Student: The target is inosine-5'-monophosphate dehydrogenase: MAVKSFQGARAKKTGTKTPQLLVRDIMCQNLILFHPEQSIHEVMQKFVKYRISGGPVVNNAGKLVGVISEADCMKEISDSRYFNMPILDKSVQNFMTDGVDTIDASKSLFEAASLFSNSTRRRYPVMEKGRLVGQLSRKDVVLAALNLKSNTWRS

The starting minibinder is: MSIEDMTLDQRQEWILALVLKMWDQIPAYGKLWTNGPDDPSDLEVKAEGARQLARLRAARAAQ

Predicted complex (target, then binder):
Amino acid sequence: MAVKSFQGARAKKTGTKTPQLLVRDIMCQNLILFHPEQSIHEVMQKFVKYRISGGPVVNNAGKLVGVISEADCMKEISDSRYFNMPILDKSVQNFMTDGVDTIDASKSLFEAASLFSNSTRRRYPVMEKGRLVGQLSRKDVVLAALNLKSNTWRS
Amino acid sequence: MSIEDMTLDQRQEWILALVLKMWDQIPAYGKLWTNGPDDPSDLEVKAEGARQLARLRAARAAQ
């Protein structure tokens, strides 16, 4: 009784587990950074120069200590005019937002997707060994998902 | 079924469904930098994601 073929068909459901992409593989590494000792004037100049509305604040050790936004600056300017206070010399440390949620660079694409599904945040600072190494947005996660198959069989 | 056991189509659908659902619910503009406005390239990626999610859902429903 030898009617069986030896050709091992590729079993269906390939069964091959694709290596998981990590946050460090998909994140944006081109960051515009701010420092706690910078003046509000210097921050506003950076916003104009780079056409950005905010960014992470890091200390000299490269640790994330907060985030600063155009809204933070506008609130501070408004409060200072109400109280007739000099604004341009105030440092980022005094009006930045601290305690910002982050994501670790070792998290998987699926963990990042889950994080965004449970959050109102559009982006997160990415941390590795206590240092800021990038940022991750929901665009980055969607792009990574779109590219899961785009290169698997294209010649 | 764990994520490690998913096919590429299943992974793509799962990620797109989770992220795009929340994307549609979040206001377009927030004051905190981590919730600042989308730029045009973000919106282009969102639109392509939505198109592919619809395709994946239609294909699965036809099975």

All structures and outcomes here are computed predictions, not measurements. What happens when the first candidate puts L32D and T34D in the binder's central loop?

Tutor: It is predicted to bind better and becomes the incumbent. Binder L32 rests against target T97, whereas D32 forms a salt bridge with target R121. Binder D34 keeps hydrogen bonding to target R122, though the backbone pairing with R123 goes. Acidic side chains plausibly suit this run of arginines, but neither mutation can be credited alone.

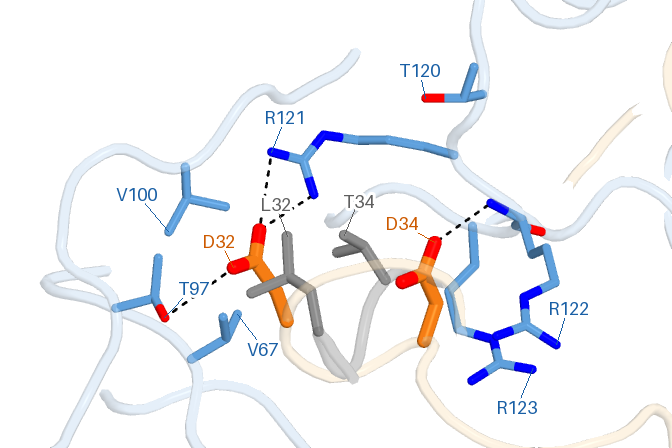
L32D and T34D near target T97, R121, R122 and R123, with old side chains gray, new ones orange and target residues blue. Only one of the repeated predictions is pictured each time, with dashes for its possible hydrogen bonds; the description keeps to bonds found in a majority of the models.

Student: What about I15Q, in the first helix?

Tutor: That gives a large predicted loss, so the incumbent stays. Binder I15 sits against target L109, F110, A113 and A145. Glutamine retains most of these neighbors but loses A145. The likely cost is placing a polar amide in a hydrophobic patch with little to hydrogen bond to.

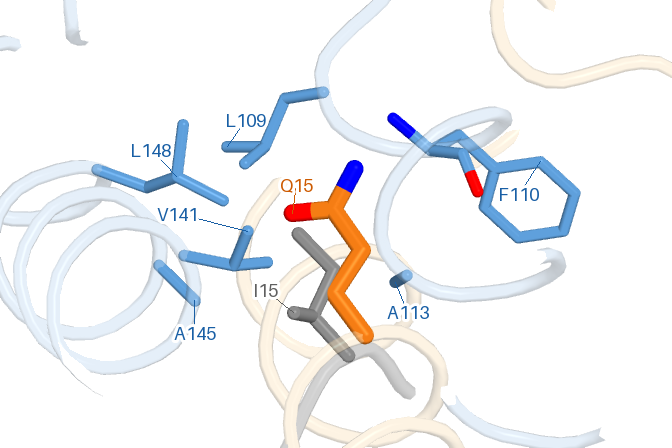
I15Q with target L109, F110, A113 and A145.

Student: And L8I, earlier in that helix?

Tutor: Predicted binding is about the same, and the mutation is not kept. Leucine touches target T18 and K149, while isoleucine touches L148 and K149. One aliphatic side chain seems to serve as well as the other.

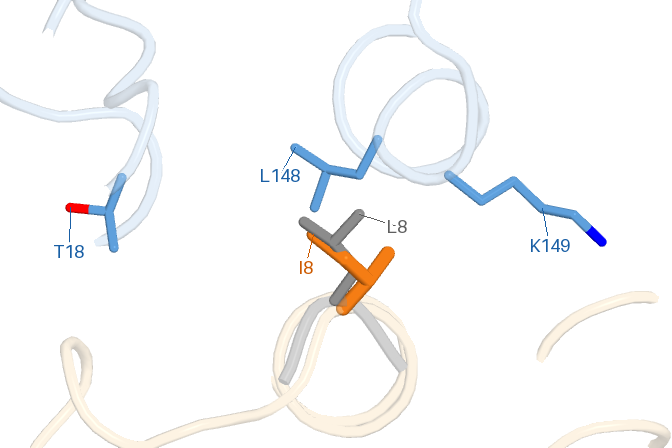
L8I beside target T18, L148 and K149.

Student: How does M22I in the loop fare with E48D in the second helix?

Tutor: The calculation strongly disfavors the pair, so it is dropped. Binder M22 lies across target F116, S117 and S119, but isoleucine reaches only S117. The shorter D48 only grazes target L146, which E48 leans on. Both positions lose reach, and either could be responsible.

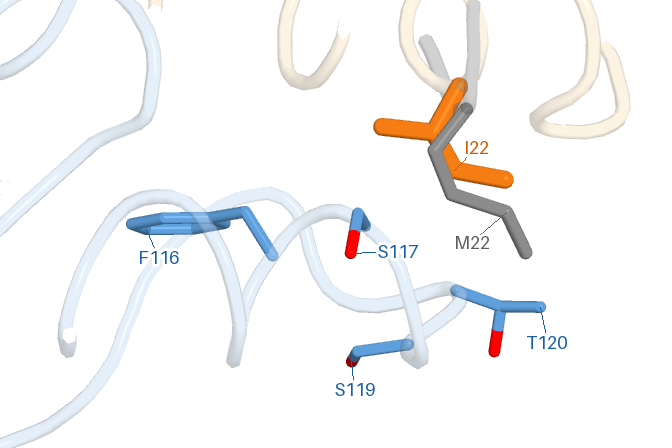
M22I near target F116, S117 and S119.

Student: What if the mutations are M22Y and N35D?

Tutor: No real change is predicted, and the incumbent holds. Binder Y22 also keeps only target S117, while loop residue 35 loosens its contact with target A71. Losing F116 and S119 is evidently tolerable here, so that alone probably does not explain the previous candidate.

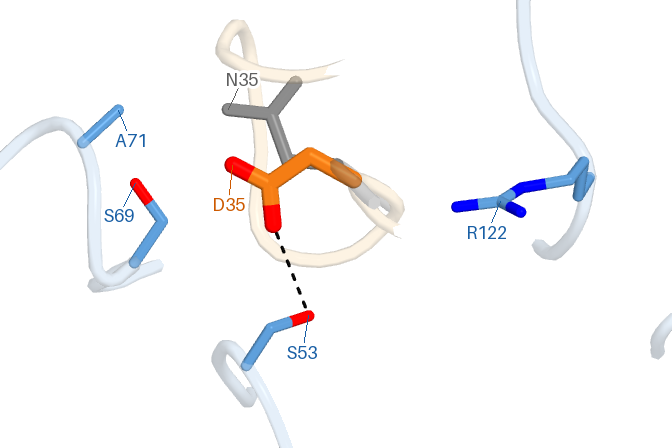
N35D among target S53, A71 and R122.

Student: What do Q12A and E48P do, one in each helix?

Tutor: They are expected to reduce affinity sharply and are discarded. The candidate has no reliable docked structure, so its new contacts are unknown. In the incumbent, binder Q12 hydrogen bonds to the backbone of target A145 and L146, which an alanine side chain cannot do. Proline may also distort the helix where binder E48 meets target L146.

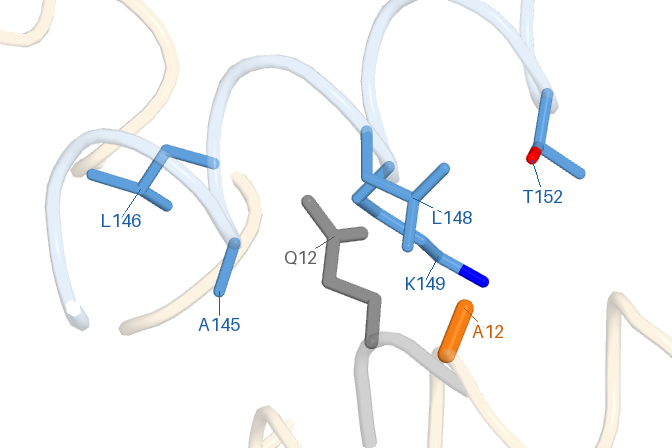
Q12A near target A145 and L146.

Student: And Q12Y with W33T?

Tutor: This is a large predicted loss, with no dependable binding mode, and neither is kept. Binder W33 nestles among target G54, G55, P56, V67, R123, P125 and Q135, a pocket threonine is probably too small to fill. Tyrosine also removes the amide of binder Q12, so the blame cannot be divided.

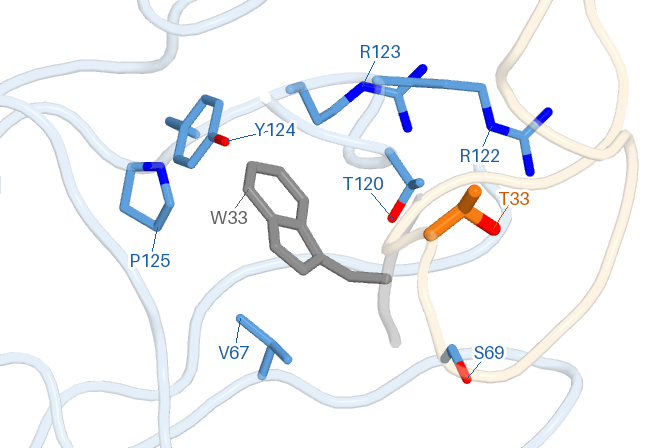
W33T, laid onto the earlier design's pose, with target V67, R123 and P125.

Student: How about E44D and G49N, both in the second helix?

Tutor: The candidate is predicted to bind far worse and is set aside. Its placement on the target is uncertain. Binder E44 has no consistent target contact and G49 only brushes target V142 and L146, so the old contacts explain little. Asparagine might crowd a gap that glycine fits, or both mutations might weaken the helix.

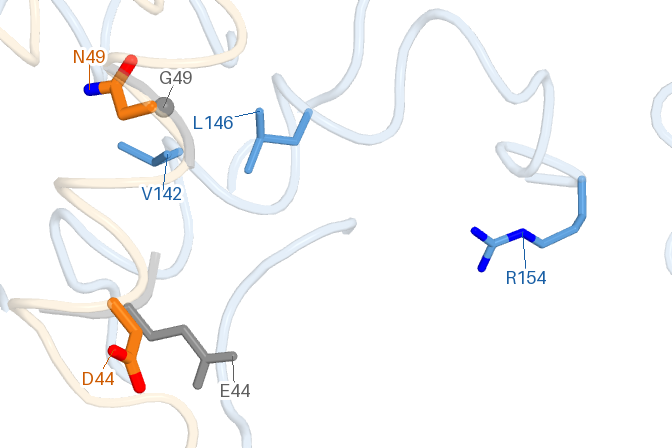
G49N and E44D with target V142, L146 and R154.

Student: What comes of E4Y, near the binder's N-terminus, and Q52R, in its second helix?

Tutor: The calculation disfavors them, leaving the incumbent in place. Binder E4 makes a backbone hydrogen bond to target K17, which Y4 scarcely reaches. Binder R52 contacts target L146 as glutamine does, but the salt bridge from binder D9 to target K149 disappears. Making the binder more positive near these lysines may contribute.

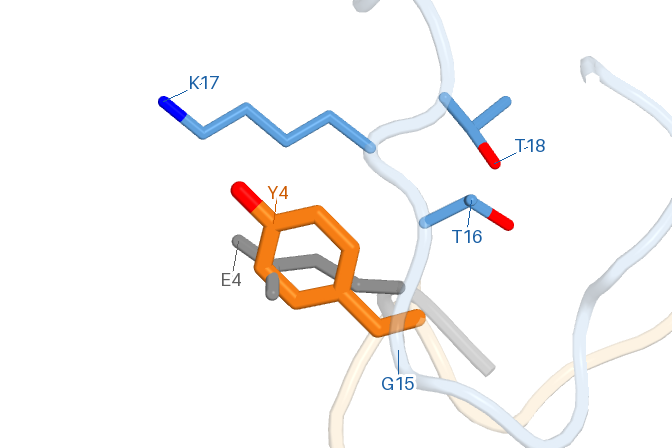
E4Y beside target K17 and T18.

Student: And M22R by itself?

Tutor: It is expected to enhance affinity, and this candidate takes over as incumbent. Arginine keeps the contact with target S117 and hydrogen bonds to the backbone of S119. Nearby, binder V19 gains target V141, and the backbone of binder W23 bonds to target R138. A long hydrogen bond donor may suit this polar edge, though the neighbors' adjustments could matter too.

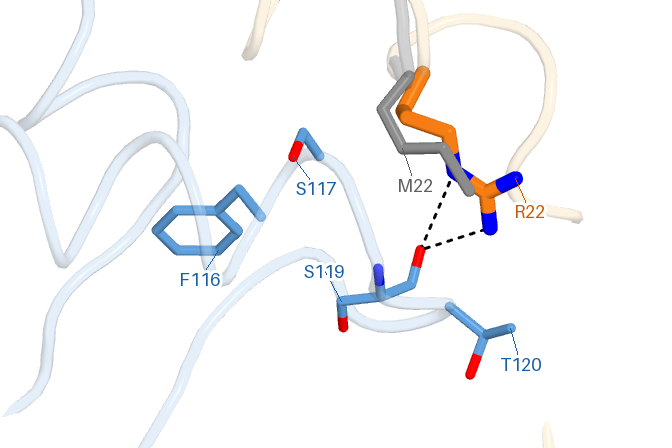
M22R with target F116, S117 and S119.

Student: What about I26M and D32N in the loop?

Tutor: The prediction is essentially unchanged, so neither is adopted. Binder M26 has a weaker hold on target T120 than isoleucine, and neutral N32 gives up the salt bridge to target R121. That bridge therefore looks dispensable, at least in this combination.

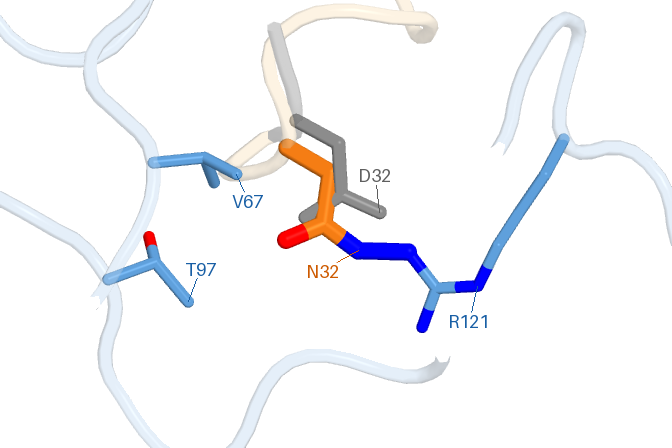
D32N near target V67, T97 and R121.

Student: How do L18R, in the first helix, and D34Q do?

Tutor: They bring a predicted gain and are both carried into a new incumbent. Binder R18 lies against target A113 and S117, as leucine does. Binder Q34 gives up aspartate's salt bridge with target R123, but hydrogen bonds to the backbone of target D101 and R123 and pairs its own backbone with R122 and R123. The longer, neutral amide may fit this network better, though its effect is not separated from that of L18R.

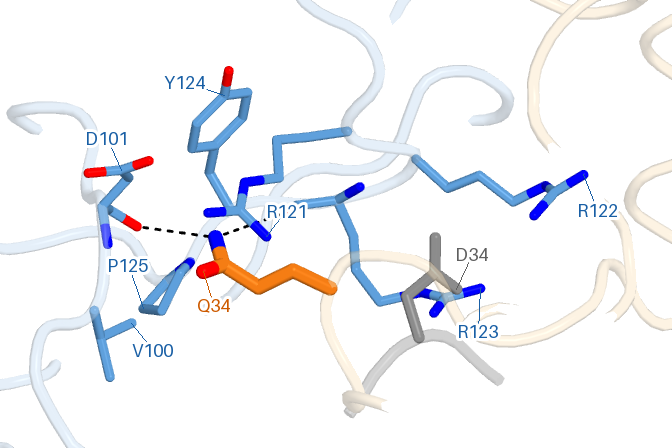
D34Q with target D101, R121, R122 and R123.

Student: And R22E with K31N?

Tutor: The calculation is indifferent, and the incumbent remains. By now binder R22 only skims target S117 and S119, and E22 has no lasting contact. Binder residue 31 bonds to target S69 through its backbone either way. Neither side chain appears to contribute much in this setting.

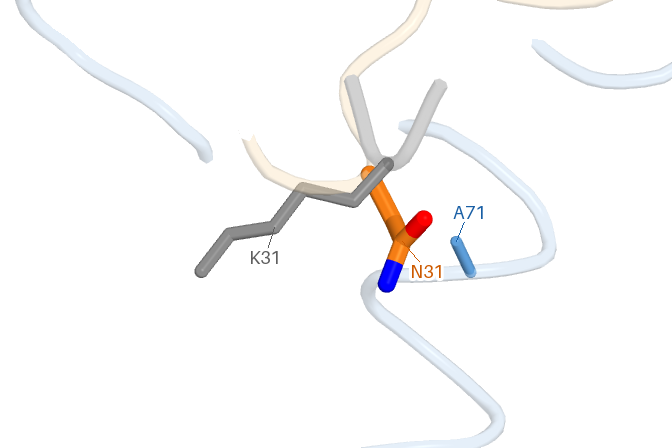
K31N beside target A71.

Student: What happens with G36F in the loop and S41L in the second helix?

Tutor: Expected affinity stays level, and they are not retained. Binder F36 touches target S53 but loses glycine's backbone hydrogen bonds to target R122 and R123. Binder L41 replaces serine's hydrogen bond to target K139 with packing. The exchanges may roughly cancel.

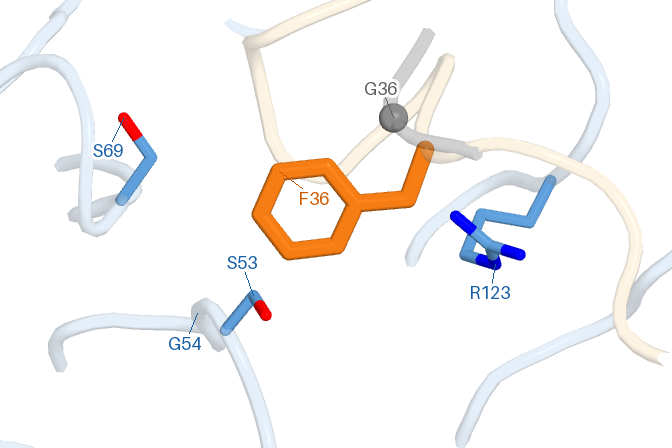
G36F with target S53 and R123.

Student: And I15A with P37E?

Tutor: There is no clear predicted gain or loss, so the incumbent stands. Binder A15 keeps only target F110, and E37 loses proline's backbone hydrogen bond to target R123. The lost contacts do not explain such tolerance. Set beside I15Q, it suggests that polarity at binder position 15 costs more than smallness, although the backgrounds differ.

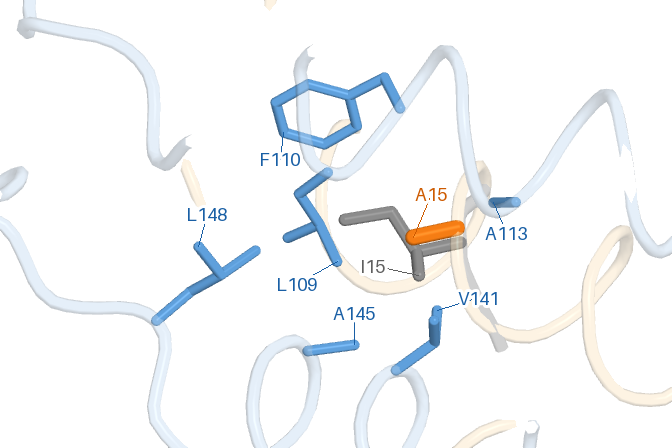
I15A facing target L109, F110, A113 and A145.

Student: What about P37R and Q52H?

Tutor: This candidate is predicted to bind about as well as the incumbent and does not replace it. Binder R37 adds a salt bridge to target E70 and keeps the backbone bond to R123, while binder H52 still meets target L146. Binder G36 loses its bond to target R123, which may offset the addition.

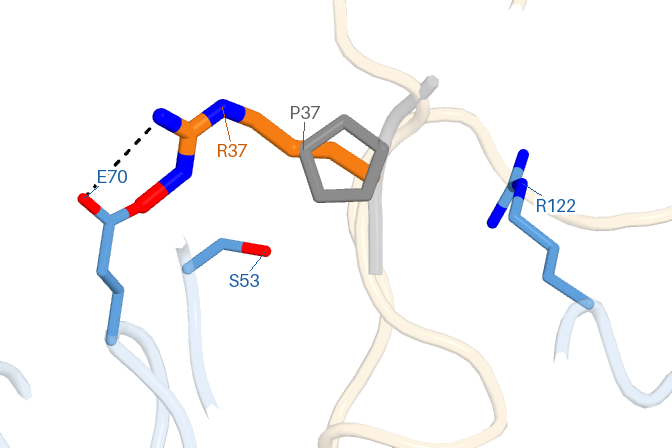
P37R near target S53, E70 and R122.

Student: Which design is best overall?

Tutor: The incumbent, with L18R, M22R, L32D and T34Q relative to the start. It is predicted to bind far better than the starting design, with a confidently modelled interface.

Its sequence is: MSIEDMTLDQRQEWILARVLKRWDQIPAYGKDWQNGPDDPSDLEVKAEGARQLARLRAARAAQ

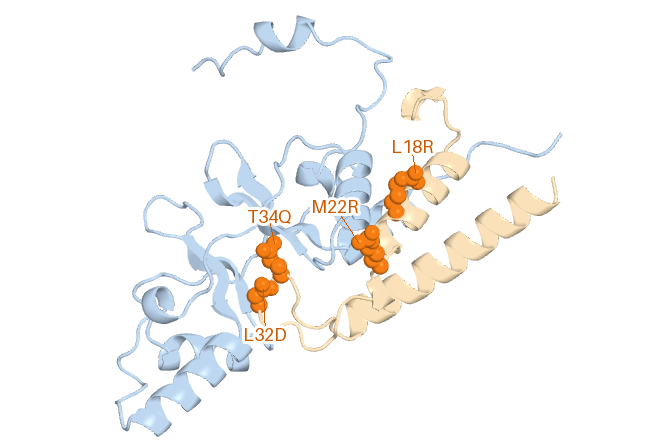
The final complex, with the target pale blue, the binder pale orange and side chains that differ from the start as orange spheres.

Student: So what does this target want from a binder?

Tutor: The predictions favor a first helix presenting nonpolar side chains, binder I15, L16 and V19, to the patch around target F110, A113, V142 and A145, with binder Q12 bonding to the target backbone. In the loop, they favor a large aromatic, binder W33, in the pocket by target P56 and V67, and backbone hydrogen bonds to target R122 and R123, supported by binder Q34. The second helix covers target V142, L143 and L146 with binder V45, E48 and Q52.

Arginine at binder position 22 is favored over methionine, though glutamate later does as well in a pair, and adding or removing a salt bridge often changes little. The clearest thing to avoid is a polar amide at binder position 15. Replacing binder Q12, shrinking W33, shortening E48 or making it proline, and enlarging G49 also look risky, but each is disfavored only alongside another mutation.